The target is a C40 family peptidase from an unclassified Streptomyces: MPTAADEAVRRVGSPSATKAHKALVFARAQIGKPYVWGASGPGSYDCSGLTQAAWKAAGVALPRSTRDQSGAGTTVPLTEALPGDLVFFHDPCDPLGEVGHVGVYAGHGMMIHAPEPGAYVREDPVHHDGAPAVHHVVRPA

The starting binder is a 66-residue miniprotein: PIRINVQALFSPAQRAEFERFLRRQGVRPEVVRDPETGDIIFQMSREDFERNRREIEREKRRLESR

Computed backbone of the complex, before any changes:
Amino acid sequence: MPTAADEAVRRVGSPSATKAHKALVFARAQIGKPYVWGASGPGSYDCSGLTQAAWKAAGVALPRSTRDQSGAGTTVPLTEALPGDLVFFHDPCDPLGEVGHVGVYAGHGMMIHAPEPGAYVREDPVHHDGAPAVHHVVRPA
Amino acid sequence: PIRINVQALFSPAQRAEFERFLRRQGVRPEVVRDPETGDIIFQMSREDFERNRREIEREKRRLESR
């Protein structure tokens, strides 16, 4: 089984790993900025605006909407998620079972996201009491 | 306060429709500009937003699906 150090070395040596690192660094730098529906930076974000801005900083153009982002890369199992991957969540109020939220995976079961109106960009566990279920994970590059 | 970037979310026609919808819900949003981008922002109290959250989220999805 590769160790975390082995994975980090492998990822630093590839264009995809460098981009994922840049996206995550960008997302962390946004912690504390307010959630604003429709915003994609620089002073405020909604959930998909943050992920779009983070990957744009890495040179990767994502679609604006959460729904379109949910198909904008390679689907990977949550158990294989790597820092920088996009974690999508079910919308509990959507009768069609579509995605309702997205965050940037930060490793160790954590993500950076713009959670909801009235909140701020922050780091949260991917799984916590009251959270929507994870729908799937996408690797943009 | 709760802020919605209606310039980024909507065409001008959709923004006008969304504003009319909010008035029907009894919400009179303040119109402000994002100081960094100049974008048109609708701003409302947390109370107005939370009282109408479900309806506002549904209307946003409806307008976006067109």
């Amino acid at each position: 089984m590769p160790t975390a150090a082995d994975e980090a070395v492998r990822r630093v040596g590839s264009p995809s790993a460098t981009k994922a690192h840049k996206a995550l660094v960008f997302a962390r730098a946004q912690i504390g900025k307010p959630y604003v529906w429709g915003a994609s930076g620089p002073g405020s974000y909604d959930c998909s605006g943050l992920t779009q801005a983070a990957w744009k900083a890495a040179g990767v153009a994502l679609p604006r909407s959460t729904r379109d982002q949910s198909g904008a890369g390679t689907t990977v199992p949550l158990t294989e998620a790597l820092p920088g991957d996009l974690v999508f969540f079910h919308d509990p109020c959507d009768p069609l079972g579509e995605v309702g939220h997205v965050g940037v995976y930060a490793g160790h079961g954590m993500m950076i996201h713009a959670p909801e109106p009235g909140a701020y960009v922050r780091e949260d566990p991917v799984h916590h009491d009251g959270a929507p279920a994870v729908h799937h994970v996408v690797r943009p590059a | 306060p709760i802020r919605i970037n209606v310039q980024a979310l909507f065409s001008p026609a959709q923004r006008a429709e969304f504003e009319r919808f909010l008035r029907r819900q009894g919400v009179r949003p303040e119109v402000v500009r994002d100081p960094e981008t100049g974008d048109i922002i609708f701003q409302m109290s947390r109370e107005d937003f939370e009282r109408n959250r479900r309806e506002i989220e549904r209307e946003k999805r409806r307008l976006e699906s067109r």

The site is made of target loops: V36 to A39, G41 to S44, R64 and S65, D91 and C93, and E116 to G118. The binder's first strand runs along the first of these. Its I2 rests on target P117, R3 on V36, I4 on W37 and N5 on G38, while R3 and N5 also make backbone-to-backbone hydrogen bonds with W37. From the binder's loops, L9 touches target G38 and E36 hydrogen-bonds to the backbone of G43. The binder's second helix sets F49, I56, E57 and K60 against W37, with F49 also reaching P117, and it makes salt bridges from R53 to target E116 and from R61 to target D91.

All the structures and binding effects here are computed, and none is a laboratory measurement. Each design makes one change to the running best, which at first is the starting binder.

We begin with L9->Q, in a binder loop where the leucine lies against target G38. Should this change be made, recognition of the target is predicted to deteriorate. The glutamine version cannot be placed on the target with confidence, so there are no new contacts to read. A glycine offers a flat patch of backbone for a nonpolar group to cover, and a polar amide is probably a poor substitute there. The leucine stays.

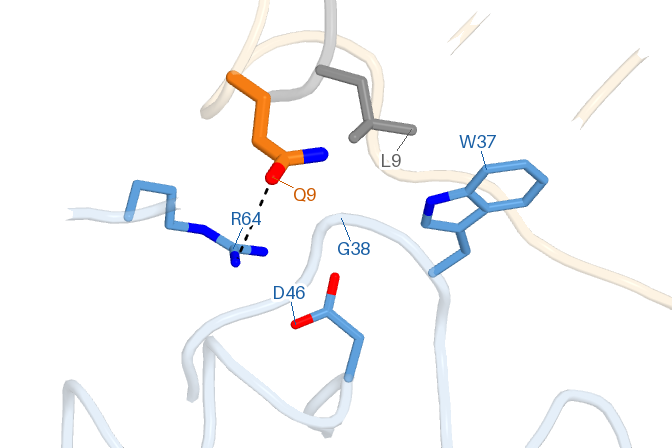
Binder L9->Q near target W37, G38, D46 and R64, with the old side chain in gray, the new one in orange and target residues in blue. Dashes in these pictures mark polar contacts in a single prediction; only those that persist from model to model count as bonds in the text.

Q25->L is in the binder's first helix, where the glutamine has no lasting contact with the target. The computed result is essentially unaltered binding. The leucine makes no lasting contact either. Both residues are comfortable in a helix, which may be all this position asks, and the change is not kept.

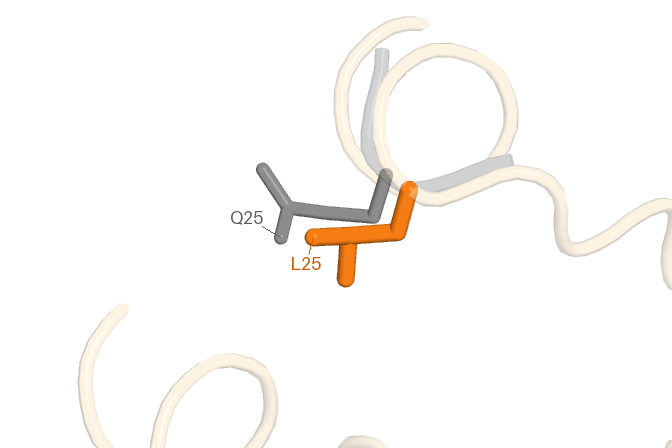
Binder Q25->L, with no target residue near enough to draw.

R61->D reverses the charge of the second-helix residue that pairs with target D91. In the prediction, the change seems to do next to nothing. The salt bridge is gone and the aspartate finds no steady partner, so the pair apparently contributes little in this binder. That is common for exposed ion pairs, which have to compete with water. R61 is retained.

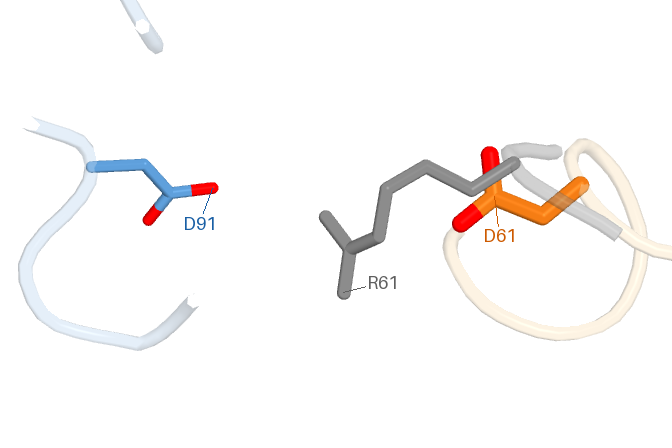
Binder R61->D beside target D91.

R3->S shortens a first-strand residue that leans on target V36 and shares a backbone hydrogen bond with W37. The binder bearing it is predicted to engage the target about as tightly as the running best does. The serine still touches V36. The hydrogen bond drops out, while binder A8 comes to rest on G38, so the strand may have settled a little differently at no net cost. Arginine's length and charge look dispensable, but with nothing gained the running best stands.

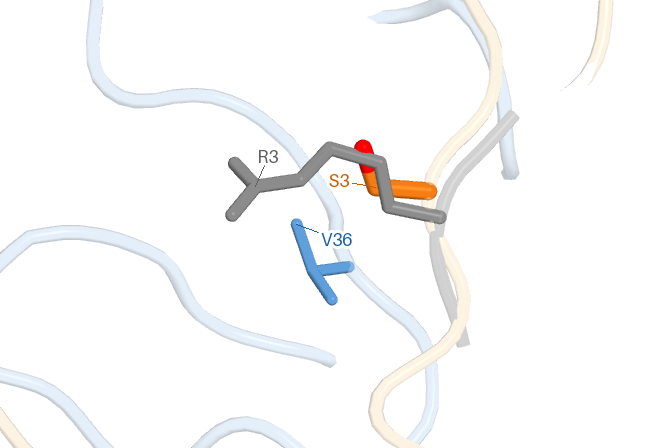
Binder R3->S beside target V36.

L9->N returns to the leucine over target G38, this time with a shorter amide. What happens to predicted binding is that it goes down. Again no reliable arrangement of the complex emerges. Asparagine is close to leucine in size and branching, so together with the glutamine result this points to polarity as the likely trouble. The change is dropped.

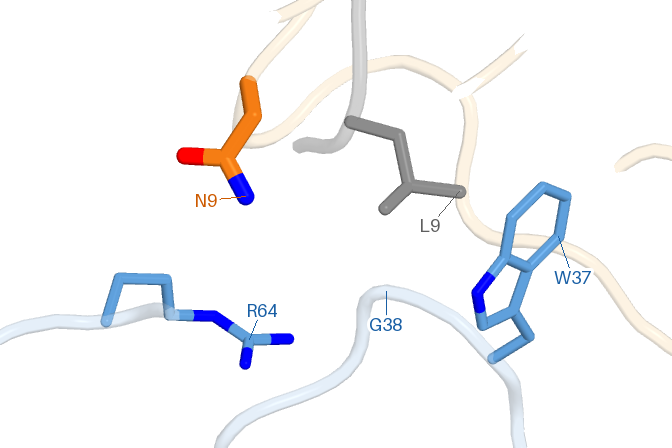
Binder L9->N near target W37, G38 and R64.

R3->H puts a ring in place of the arginine that lies along target V36 and bonds to the W37 backbone. With this change, recognition of the target is expected to deteriorate, and the binder's position becomes uncertain. Since serine was tolerated, losing the charge is an unlikely explanation. Perhaps a rigid ring close to the backbone fits less easily beside V36 than a small or flexible side chain does. We keep R3.

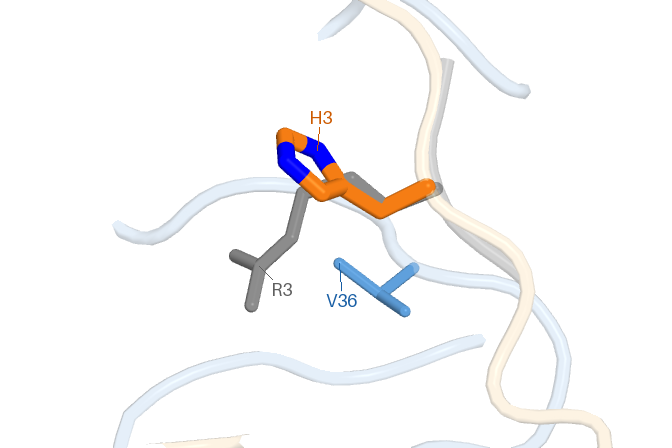
Binder R3->H beside target V36.

V31->T adds a hydroxyl in the binder's second strand, at a valine with no steady hold on the target. The calculation gives tighter binding. The threonine is no more engaged with the target than the valine was, so the contacts do not explain the gain. It keeps the beta branching that suits a strand, and any benefit may arise within the binder itself. This design becomes the running best.

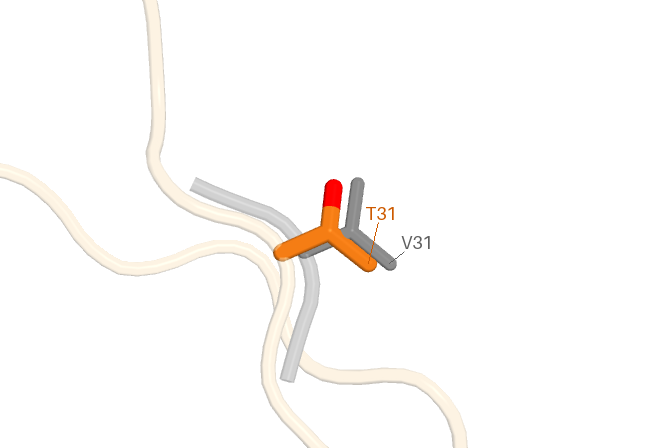
Binder V31->T, with no target residue close enough to be shown.

I4->Y swaps an aliphatic side chain for an aromatic one where the first strand meets target W37. This change seems to help a great deal, as modelled. The tyrosine also lies against W37, and the surroundings rearrange. Binder F10 and E64 now reach the tryptophan, I56 and E57 leave it, and L9 picks up target R64. A broad ring is a natural partner for an indole, and I suspect it also seats W37 in a better-fitting pocket. Y4 is carried forward with T31.

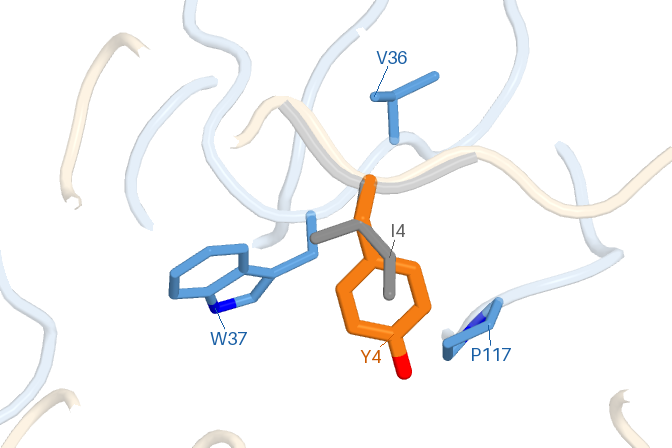
Binder I4->Y with target V36, W37 and P117.

F10->A removes the ring from the binder loop residue that now touches target W37. The resulting binder is predicted to engage the target far less tightly than the running best does. The alanine makes no steady contact, and the losses spread: L9 comes off G38 and R64, and E36 comes off P42, although A8 gains G38. The phenylalanine probably both walls in the tryptophan and holds its own loop in position. F10 stays.

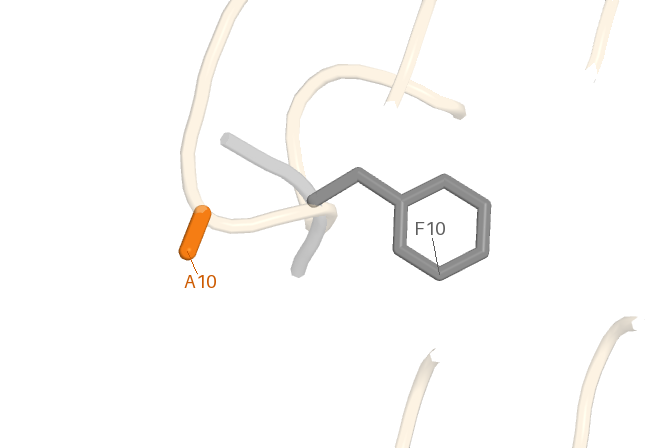
Binder F10->A, with the old binder overlaid on the new pose and no target residue near enough to draw.

E57->L is in the second helix, at a glutamate that now only grazes target P117. Predicted binding goes down sharply, and no dependable docking is found. So faint a contact does not account for so large a loss. The glutamate may help the helix through its charge, among many basic neighbours, or a greasy replacement may encourage different packing. The change is discarded.

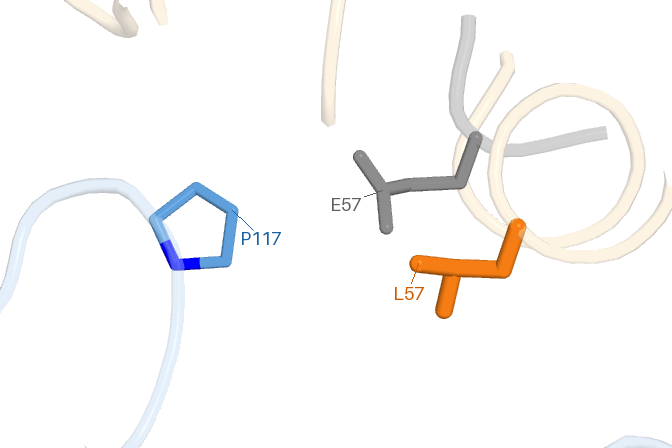
Binder E57->L near target P117.

D34->Y places a large ring in the binder's second strand, where the aspartate just brushes target S44. Should it be made, predicted recognition of the target will deteriorate badly. The model no longer settles on a trustworthy complex, and the old contact again tells us little. An aspartate just before a proline often stabilizes a turn, here the one carrying binder E36 toward target G43. Tyrosine could lose that support or simply be too bulky. D34 is kept.

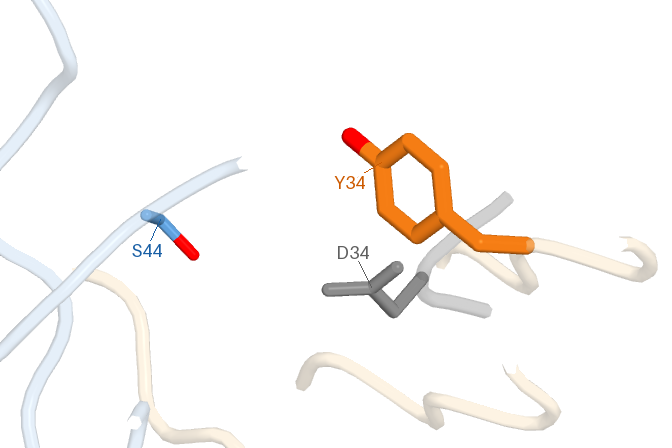
Binder D34->Y near target S44.

K60->A trims a second-helix lysine that lies against target W37. Computed for this change is much tighter binding. The alanine still touches W37, and no contacts are gained or lost elsewhere. A methyl group is apparently enough, and it may let the helix sit closer to the indole without confining a long, charged chain. Alanine also favors helices. A60 joins Y4 and T31 in the running best.

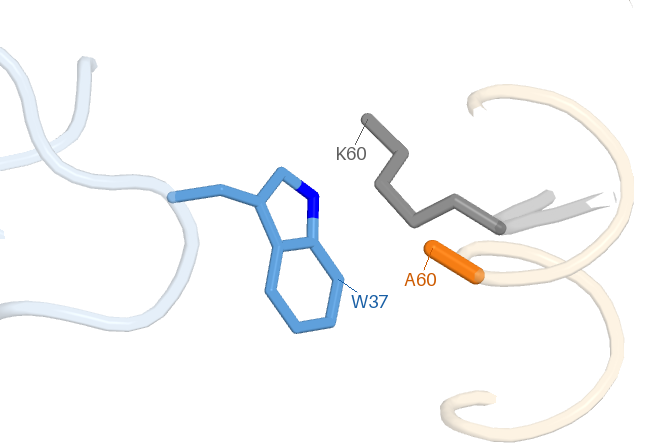
Binder K60->A against target W37.

R53->F replaces the second-helix arginine that forms a salt bridge with target E116. The change seems to hurt predicted binding. The bridge is lost, and the phenyl ring finds nothing steady to lie against. A nonpolar ring has little to offer a carboxylate, so this ion pair appears to matter more than the one at R61 did in the starting binder. The arginine remains.

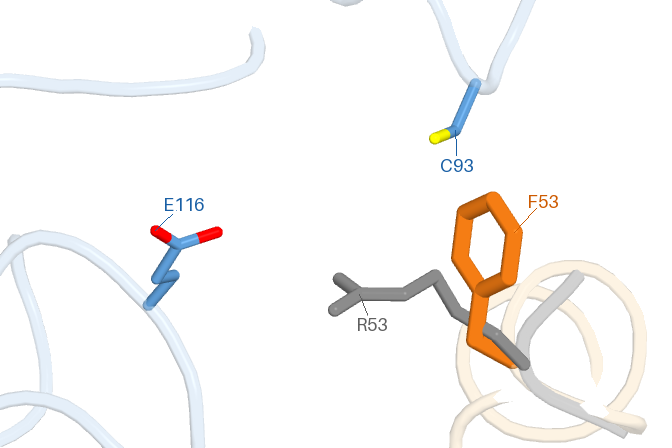
Binder R53->F near target C93 and E116.

A60->E puts an acidic side chain where the alanine meets target W37. The binder bearing it is expected to engage the target much less tightly than the running best does. Its placement is too uncertain to give contacts. Glutamate likely crowds the tryptophan, and it would also bring a charge into a largely nonpolar spot. We stay with alanine.

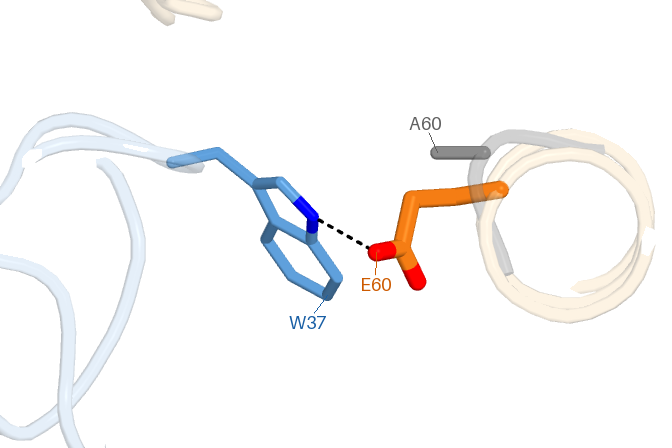
Binder A60->E beside target W37.

A60->M offers target W37 a long, uncharged side chain in place of that same alanine. Binding, as computed, falls steeply. The methionine does touch W37, and binder E57 regains it, but F10 and E64 lose the tryptophan and L9 loses target R64. These are the very contacts that arrived with Y4. Lysine, glutamate and methionine differ in charge yet all fare much worse than alanine, so size is the likeliest common cause. A60 is retained.

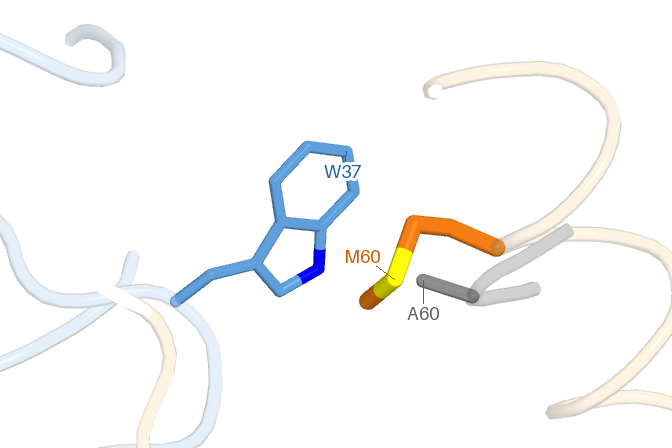
Binder A60->M beside target W37.

R61->L makes the binder's partner for target D91 nonpolar. With this change, recognition of the target is predicted to deteriorate greatly. The leucine gives up the salt bridge and lies on W37 instead, while binder E64 loses W37 and L9 loses R64. Aspartate broke the same bridge without penalty, albeit in the starting binder, so the lost bridge may not be the main cost. More likely the leucine competes for the tryptophan and disturbs the packing around it. The change is not adopted.

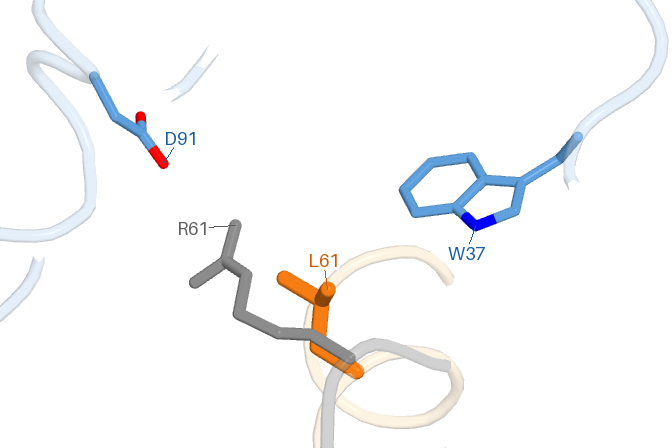
Binder R61->L with target W37 and D91.

The best design overall carries I4->Y + V31->T + K60->A, and its sequence is: PIRYNVQALFSPAQRAEFERFLRRQGVRPETVRDPETGDIIFQMSREDFERNRREIEREARRLESR

It is predicted to bind far better than the starting binder, with a confidently modelled interface. Binder Y4, L9, F10, A60 and E64 gather around target W37. Both salt bridges remain, and binder R46 hydrogen-bonds to the backbone of target G118.

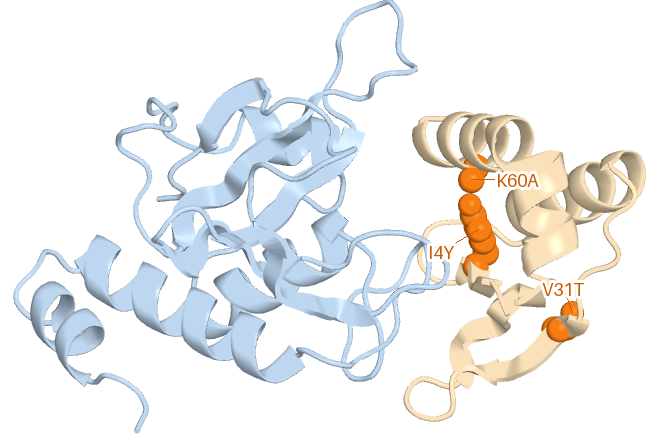
The whole final complex, with the target in pale blue, the binder in pale orange and the side chains that differ from the start as orange spheres.

What the predictions favor, above all, is a close fit around target W37. On the binder, that means aromatic rings at 4 and 10, a very small side chain at 60, and leucine rather than a polar amide at 9, over target G38 and R64. The first strand pairs with the W37 backbone through positions 3 and 5, and position 3 accepts arginine or serine but does worse with histidine. Binder I2 and F49 cover target P117 and E36 reaches the G43 backbone, though none of these was varied.

Around that core, the predictions favor arginine at binder position 53 facing target E116, a polar residue at 61, and threonine over valine at 31. They disfavor long side chains at 60 and added hydrophobic bulk at the rim: tyrosine at 34, phenylalanine at 53 and leucine at 57 or 61 all weaken computed binding, even where the original residue hardly touches the target.